The target is a CHC2 zinc finger domain-containing protein from Paenibacillus.

Target sequence: MLPNIVDIAEQHGLIVDASSRFRKEVKCKCPFCHEDSKPNKQRKYYLSLNSKDQVFKCWFCGEKGGVFRFISLLEHVDEKDIVQRYRKRNIIHPAEQLNRNQRHLLRQSLGGGSDPDWRRMRERDMAYYKRSLEWLWREWNAFIEHEKQQAYFWLLLGIKTWKYEKYVEHIRQREKQIEVPLLQYVCTMYSLAERPTWTNEVEESVDRMLTEIQMSEMNELRLKGG

Starting minibinder sequence: MDEKLEEKIVAYIKYRYEFNFAVEQFARSFEFRLDNIIFENGEDPSDDEIFEIMIPFLKRLLEREEELRRRYRELKRILYS

In silico complex, binder last:
């Protein structure tokens, strides 16, 4: 599977023009020529990443190519070795990289039960094994999306109640339990100009809860002879 | 806000999210368990095998719905009493 060129740029710490981050053409400071990093070029971004075609080109120095060449240049590693790295990964499904704790947590969230005999599946029917890995990966992603929504709820609650540290601690504790950077994700999500639709539902839930608390507090004051 | 009331509200919201997730997970887990029976036995599952898988899911969902309703009624009683 071909790695995503924008993800590669972010993994290597490239400076991305925030206004272009989710466009088809993503603009970055060029890590090869550095001409757009000079003091008088603060608003210039010469490196273009095409997220659809998975190619790059710097409009100043002319460096260009596909994602494997991009990685090769960033890491100073022969492109043949990069291709071989991703050839091996095409054999390894992402679900096979889940650690023992993550598999355990997923099994618990599914109500426990016996773990399938993955080795037997692989030996008897590779096609069924691959379909089962897709199922496992789908369930893991659903589990993580659930955790992100809960973490986002806690972040919003902390912000709106001015008790940031109290509610962020819930996120940190859960993040350690599931070994996924929940806090980093939801803080980044909160800072976006455009957010996934589910964030609106979480915000409405928080607002409704705070309104109900306010109404309860008003009724209590009125009953006490207010 | 009263910290004890706030904690009960937060716990209810967390339980509601867990319930919604459980409903979706059980549907997908049910499909996988049926597929695995076919893999192990080499034939479609019998009606009895289907019911043996489905009944625990339904029972668990009903138990969680009852608990969700209980938590909601408790919270509502505190908020509006």
């Amino acid at each position: 599977m071909l790695p995503n060129i924008v993800d590669i740029a972010e993994q290597h710490g490239l400076i991305v023009d925030a206004s272009s981050r989710f466009r088809k053409e993503v603009k970055c400071k060029c890590p090869f020529c550095h001409e757009d990093s000079k003091p008088n070029k603060q608003r210039k971004y010469y490196l273009s990443l095409n997220s659809k075609d998975q190619v790059f080109k710097c409009w100043f120095c002319g460096e260009k190519g596909g994602v494997f060449r991009f990685i090769s240049l960033l890491e100073h590693v022969d492109e043949k070795d990069i291709v071989q790295r991703y050839r091996k990964r095409n054999i390894i499904h992402p679900a096979e990289q889940l650690n023992r704790n993550q598999r355990h947590l997923l099994r618990q969230s599914l109500g426990g039960g016996s773990d399938p005999d993955w080795r037997r599946m692989r030996e008897r029917d590779m096609a069924y094994y691959k379909r089962s890995l897709e199922w496992l990966w789908r369930e893991w992603n659903a589990f993580i999306e659930h955790e992100k929504q809960q973490a986002y709820f806690w972040l919003l609650l902390g912000i709106k109640t001015w008790k940031y540290e109290k509610y962020v601690e819930h996120i940190r504790q859960r993040e350690k339990q599931i070994e996924v950077p929940l806090l980093q994700y939801v803080c980044t999500m909160y800072s976006l100009a455009e957010r996934p639709t589910w964030t609106n539902e979480v915000e409405e839930s928080v607002d409704r809860m705070l309104t109900e608390i306010q109404m309860s507090e008003m009724n209590e004051l009125r009953l006490k002879g207010g | 806000m009263d910290e004890k009331l706030e904690e009960k509200i937060v716990a209810y919201i967390k339980y509601r999210y867990e319930f919604n997730f459980a409903v979706e997970q059980f549907a997908r887990s049910f499909e996988f368990r049926l597929d695995n029976i076919i893999f192990e036995n080499g034939e479609d599952p019998s009606d009895d095998e289907i019911f043996e898988i489905m009944i625990p899911f339904l029972k668990r969902l009903l138990e969680r719905e009852e608990e969700l309703r209980r938590r909601y009624r408790e919270l509502k009683r505190i908020l509006y009493s």

All structures and outcomes here reflect how a prediction model saw the interface, and none was measured in a laboratory.

## Mutant 1: F32H

Histidine replaced binder F32, which lay in helix 1 against target P116, S132 and W135. The mutant was predicted to bind better and became the reference, the design on which further changes were made and judged. H32 kept only the W135 contact, so local packing did not explain the gain, though new contacts appeared farther along the helix.

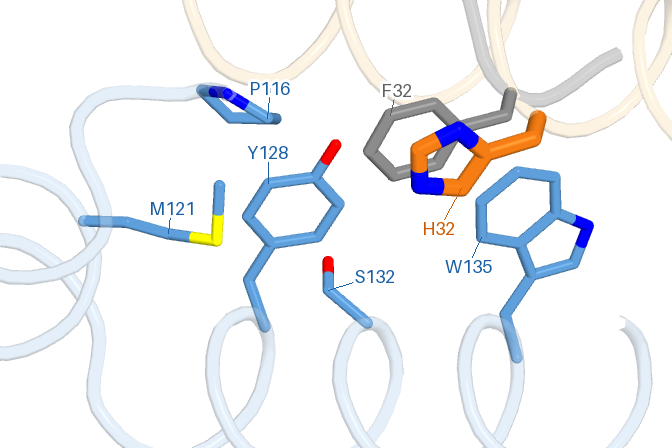
F32H near target P116, S132 and W135, with the old side chain gray, the new one orange and target residues blue. Here and below, any dashes link polar atoms that lie close in one sampled model; the text follows the consensus of the predictions, so the two can differ.

## Mutant 2: I9Y and F57Y

Binder I9 in helix 1 touched target M209 and I213, while F57 in helix 2 touched target L110. Changing both to tyrosine had a large positive predicted effect, and both were carried forward. Y9 kept its neighbors and added packing and a hydrogen bond with target E212, whereas Y57 simply retained L110. This suggests position 9 mattered more, but neither change was tested alone.

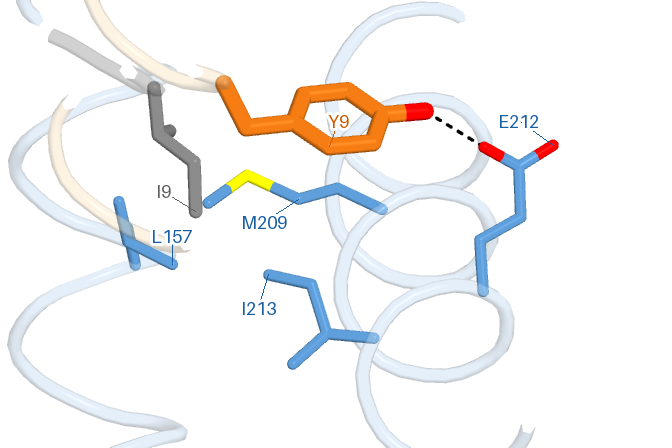
I9Y beside target M209, E212 and I213.

## Mutant 3: D2R

Arginine replaced D2 in the binder's opening loop, which made a backbone hydrogen bond to target E217. Predicted binding was about the same, and the reference stayed. R2 formed a salt bridge with E217 and touched target I213, but binder M1 lost I213, perhaps offsetting the gain.

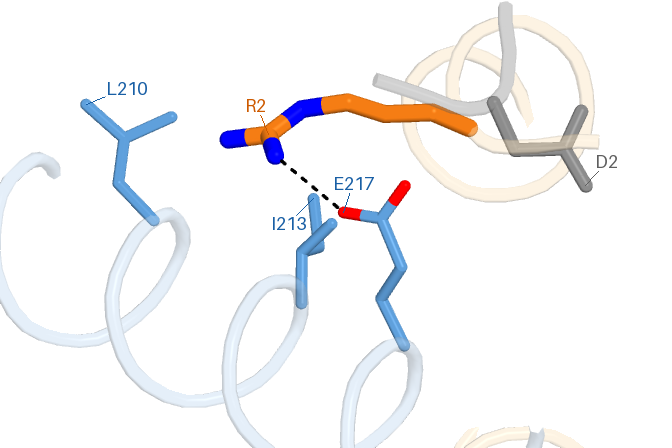
D2R near target I213 and E217.

## Mutant 4: K14L

Binder K14, resting against target W154 from helix 1, became leucine. The predicted effect was positive, making this the new reference. L14 reached target Q150 and F153 as well as W154. A branched hydrocarbon probably suited this aromatic patch better than a charged side chain did.

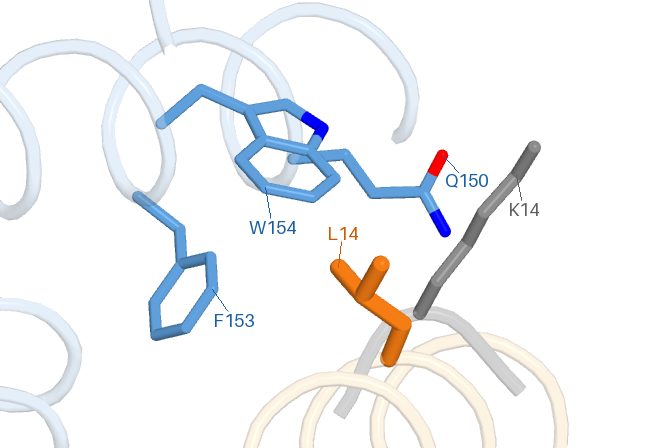
K14L beside target Q150, F153 and W154.

## Mutant 5: E18F

Phenylalanine replaced binder E18, a helix 1 residue that only grazed target H146 and Q150. This mutant was predicted to bind far worse and was dropped. F18 engaged those residues no more closely, so its contacts left the large loss unexplained. The site may prefer a polar side chain.

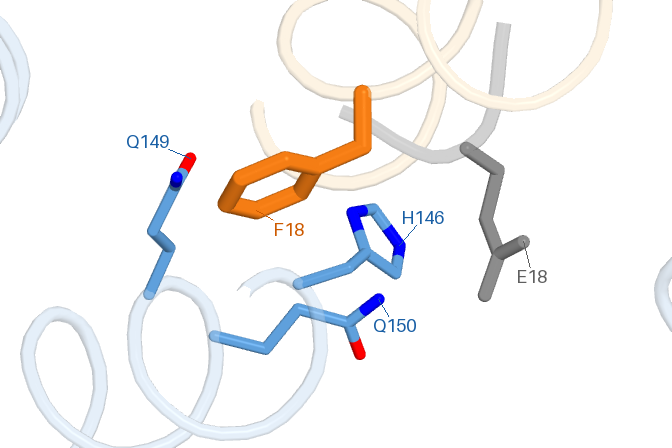
E18F near target H146, Q149 and Q150.

## Mutant 6: F21I

Midway along helix 1, binder F21 nestled against target A142, F143 and H146. Changing it to isoleucine had a strongly negative predicted effect, so F21 stayed. I21 held only H146, probably because it was too short to span the surface that the ring had covered.

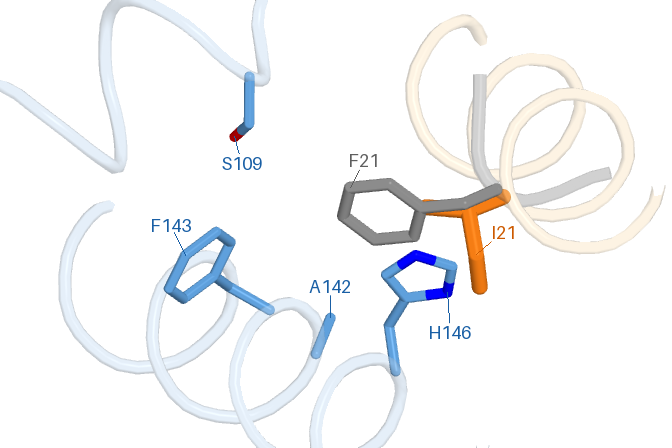
F21I beside target A142, F143 and H146.

## Mutant 7: A22R

Binder A22 in helix 1, which had no lasting contact with the target, became arginine. The predicted effect was neutral, and alanine was kept. R22 lay against target S109 and hydrogen-bonded to it, including to its backbone. The cost of ordering a long, flexible side chain may have canceled the benefit.

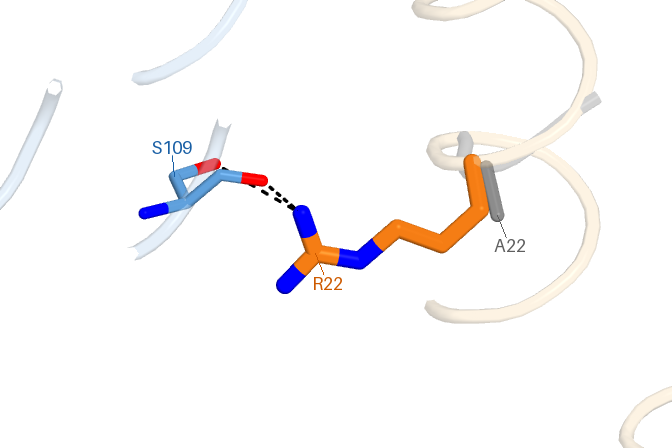
A22R next to target S109.

## Mutant 8: Y9D

Aspartate replaced binder Y9, which contacted target M209, E212 and I213 and hydrogen-bonded to E212. Predicted binding was far worse, and the change was discarded. D9 made no stable contact, the binder shifted, and its opening loop lost contacts with target I213 and E217. A short acid likely could not cover the hydrophobic patch and may have been repelled by E212.

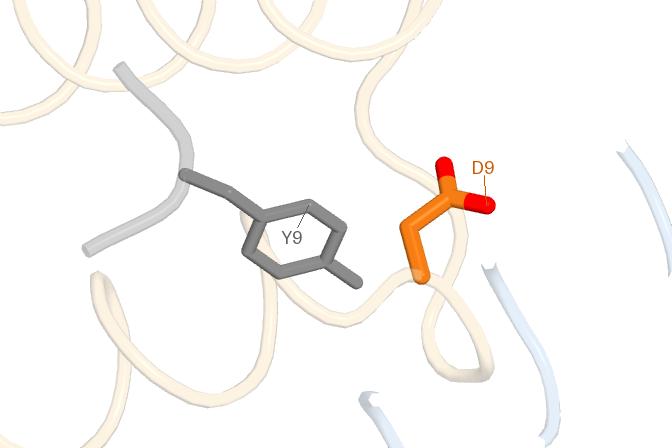
Y9D, with the old binder laid onto the new pose.

## Mutant 9: E18T and F21Q

Binder E18, at the fringe of target H146 and Q150, became threonine, while F21, against target A142, F143 and H146, became glutamine. The pair was predicted to bind worse and was not kept. T18 remained peripheral, and Q21 retained only H146. Losing the ring was a plausible cause, as with F21I, though E18T may have contributed.

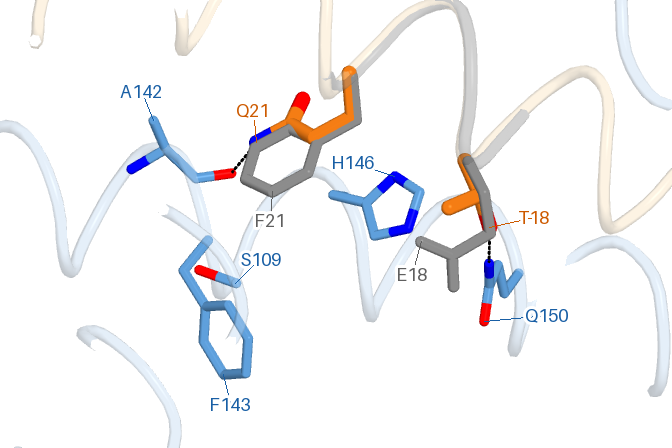
E18T and F21Q near target A142, F143, H146 and Q150.

## Mutant 10: D2R

D2R was tried again, now with L14 in the binder and D2 still making its backbone hydrogen bond to target E217. Predicted binding hardly moved, leaving the reference in place. R2 touched target I213 and E217 and formed a salt bridge with the latter, while binder M1 lost both. One residue apparently took over from the other.

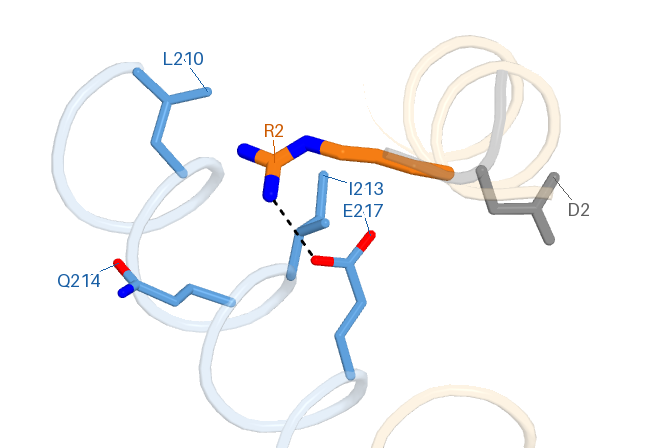
D2R beside target I213, Q214 and E217.

## Mutant 11: Y9K and L79D

Lysine replaced binder Y9 over target M209, E212 and I213, and aspartate replaced binder L79, which met E212 from helix 2. The predicted effect was negative, so neither was retained. K9 still touched M209 and I213 and formed a salt bridge with E212, but D79 disengaged. Reduced packing around E212 may explain the loss, although the two changes could not be separated.

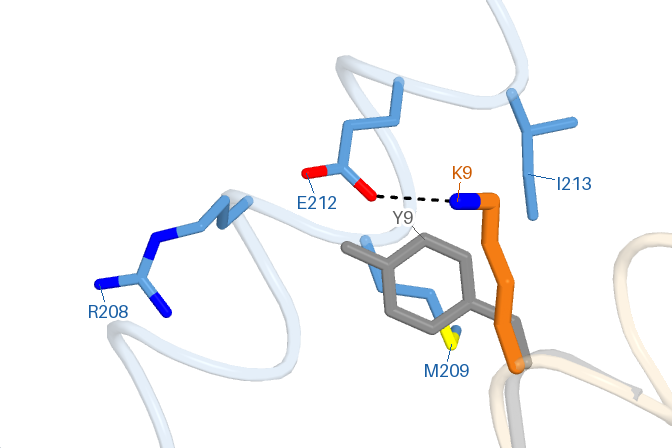
Y9K near target M209, E212 and I213.

## Mutant 12: N36K

Late in helix 1, binder N36 hydrogen-bonded to target Y128. With lysine there, the mutant was predicted to bind about as well as the reference, which stood. K36 only brushed Y128, and binder E40 lost its salt bridge with target R120, suggesting that neither link was essential.

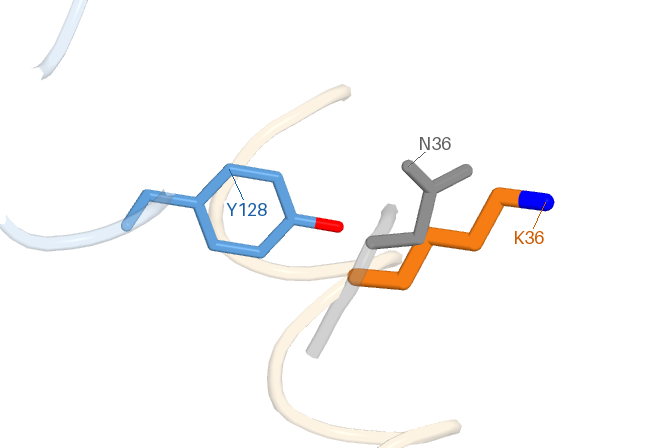
N36K next to target Y128.

## Mutant 13: E18V and S81R

Valine replaced binder E18, which skimmed target H146 and Q150, and arginine replaced the binder's terminal S81, which had no consistent partner. The predicted effect was large and negative, and both were dropped. V18 grazed only Q150, and R81 scarcely reached target E220. Valine's nonpolar character and poor fit to helices could have been responsible, but its effect was not isolated.

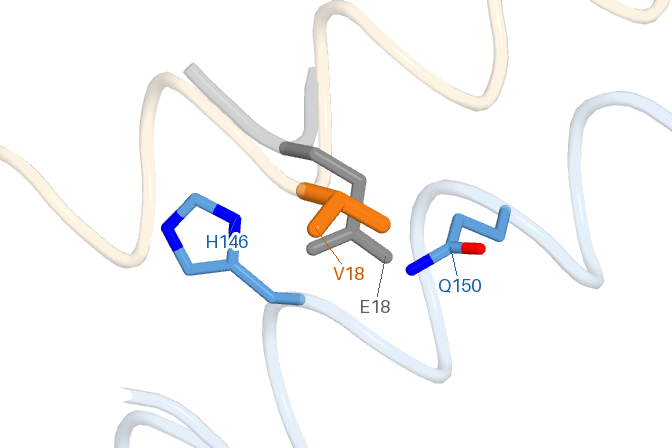
E18V near target H146 and Q150.

## Mutant 14: E18Q and Y80K

Binder E18, marginally touching target H146 and Q150, became glutamine, and Y80 in helix 2, marginally touching target E212, became lysine. Predicted binding was essentially unchanged, and the reference remained. Q18 leaned on H146 and hydrogen-bonded to Q150, while K80 had no regular contact. This fitted a preference for a long polar residue at position 18.

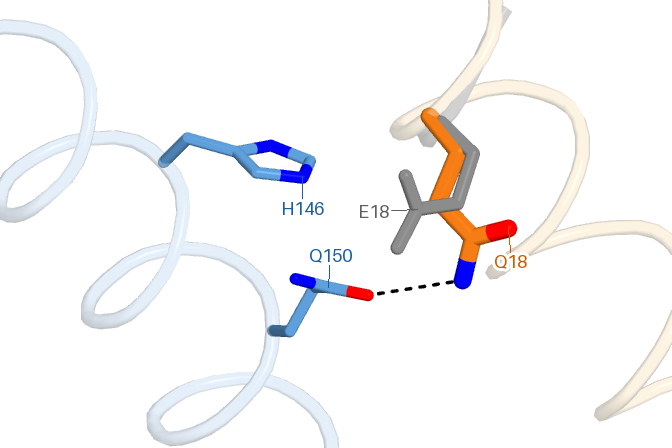
E18Q beside target H146 and Q150.

## Mutant 15: N36S

Serine replaced binder N36, the hydrogen-bond partner of target Y128. The predicted effect was neutral, so asparagine stayed. S36 hardly reached Y128. As with lysine, giving up the hydrogen bond seemed to cost little.

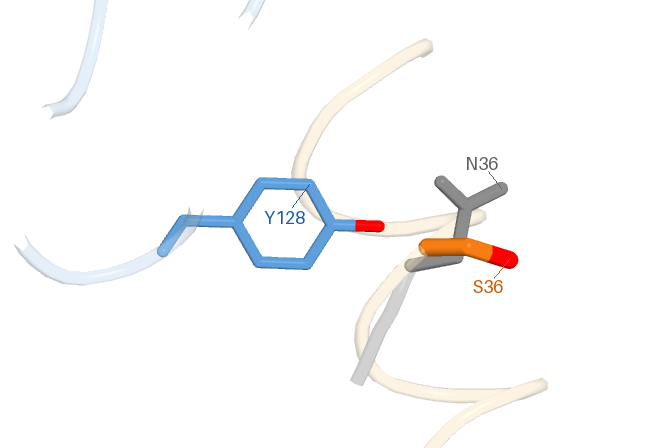
N36S next to target Y128.

## Mutant 16: E6K and E40D

At opposite ends of helix 1, binder E6 became lysine and E40 became aspartate. E6 had hydrogen-bonded to target Y167 and touched target M209 and I213, while E40 had paired with target R120. The mutant was predicted to bind similarly and was not adopted. K6 kept Y167 and I213 but sat near the like charge of target K163, and D40 lost contact. A new salt bridge from binder E3 to K163 may have compensated.

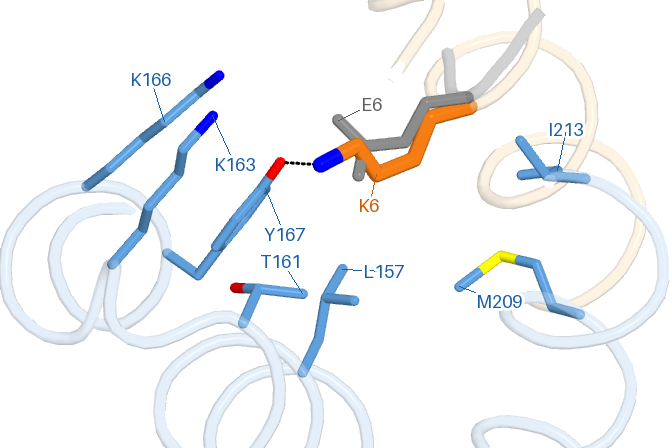
E6K near target K163, Y167, M209 and I213.

## Mutant 17: L14T

Binder L14, seated against target Q150, F153 and W154, became threonine. This was predicted to bind worse, and leucine was kept. T14 only grazed Q150 and W154, and binder V10 also lost W154. The smaller, more polar side chain probably left the aromatic patch underfilled.

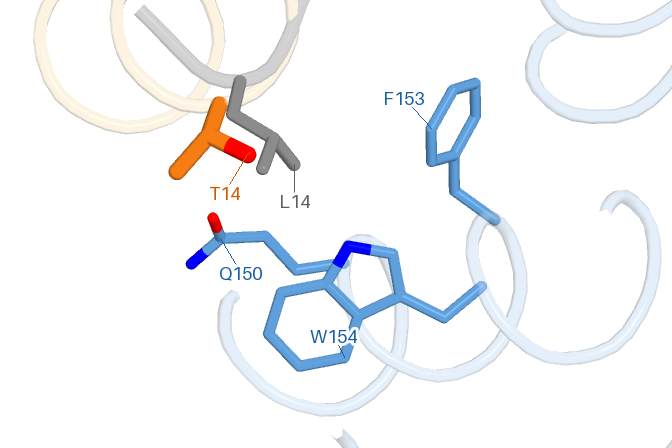
L14T beside target Q150, F153 and W154.

## Mutant 18: M1Y

Tyrosine replaced binder M1, which rested on target I213 and E217. The predicted effect was negligible, and the reference held. Y1 kept I213 and made a backbone hydrogen bond to E217 as binder D2 lost its own, apparently an even exchange.

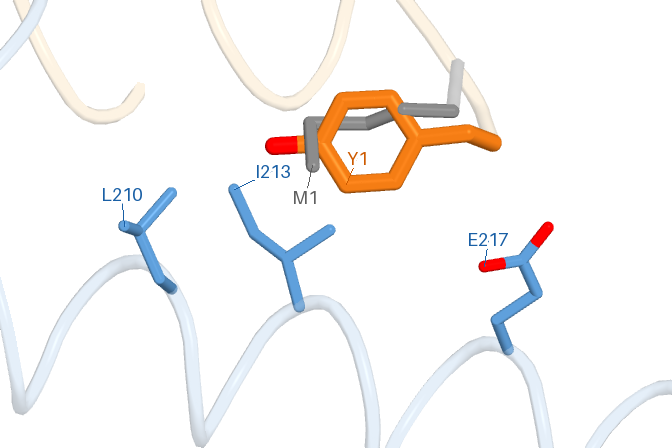
M1Y near target I213 and E217.

## The final design and what the target favors

The best design was mutant 4, carrying I9Y, K14L, F32H and F57Y. It was predicted to bind far better than the starting design, with a confidently modelled interface.

Final sequence: MDEKLEEKYVAYILYRYEFNFAVEQFARSFEHRLDNIIFENGEDPSDDEIFEIMIPYLKRLLEREEELRRRYRELKRILYS

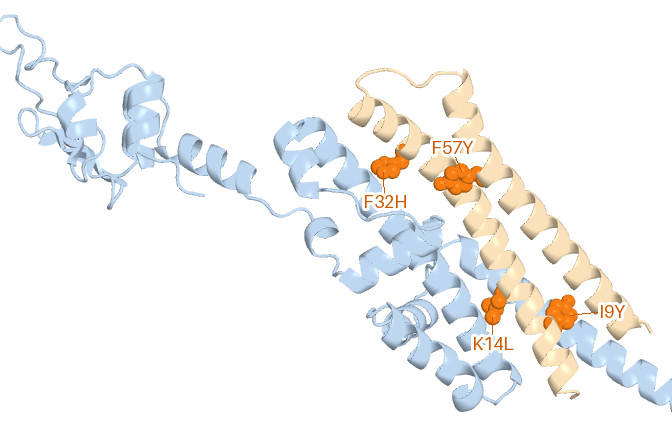
The final complex, with the target pale blue, the binder pale orange and side chains that differ from the start as orange spheres.

The predictions favored substantial packing side chains at three positions of binder helix 1: leucine at 14 against target Q150, F153 and W154; phenylalanine at 21 across target A142, F143 and H146; and tyrosine at 9 over target M209, E212 and I213, although its gain came together with F57Y. They also preferred histidine to phenylalanine at 32, beside target W135. Binder position 18 fared best with glutamate or glutamine, despite sitting at the edge of the interface.

Extra polar contacts from binder positions 2 and 22 brought no predicted benefit, and positions 1 and 36 tolerated the replacements tried. The predictions argued against a short acid at 9, a charged or small polar residue at 14, a hydrophobic residue at 18, and loss of the aromatic ring at 21.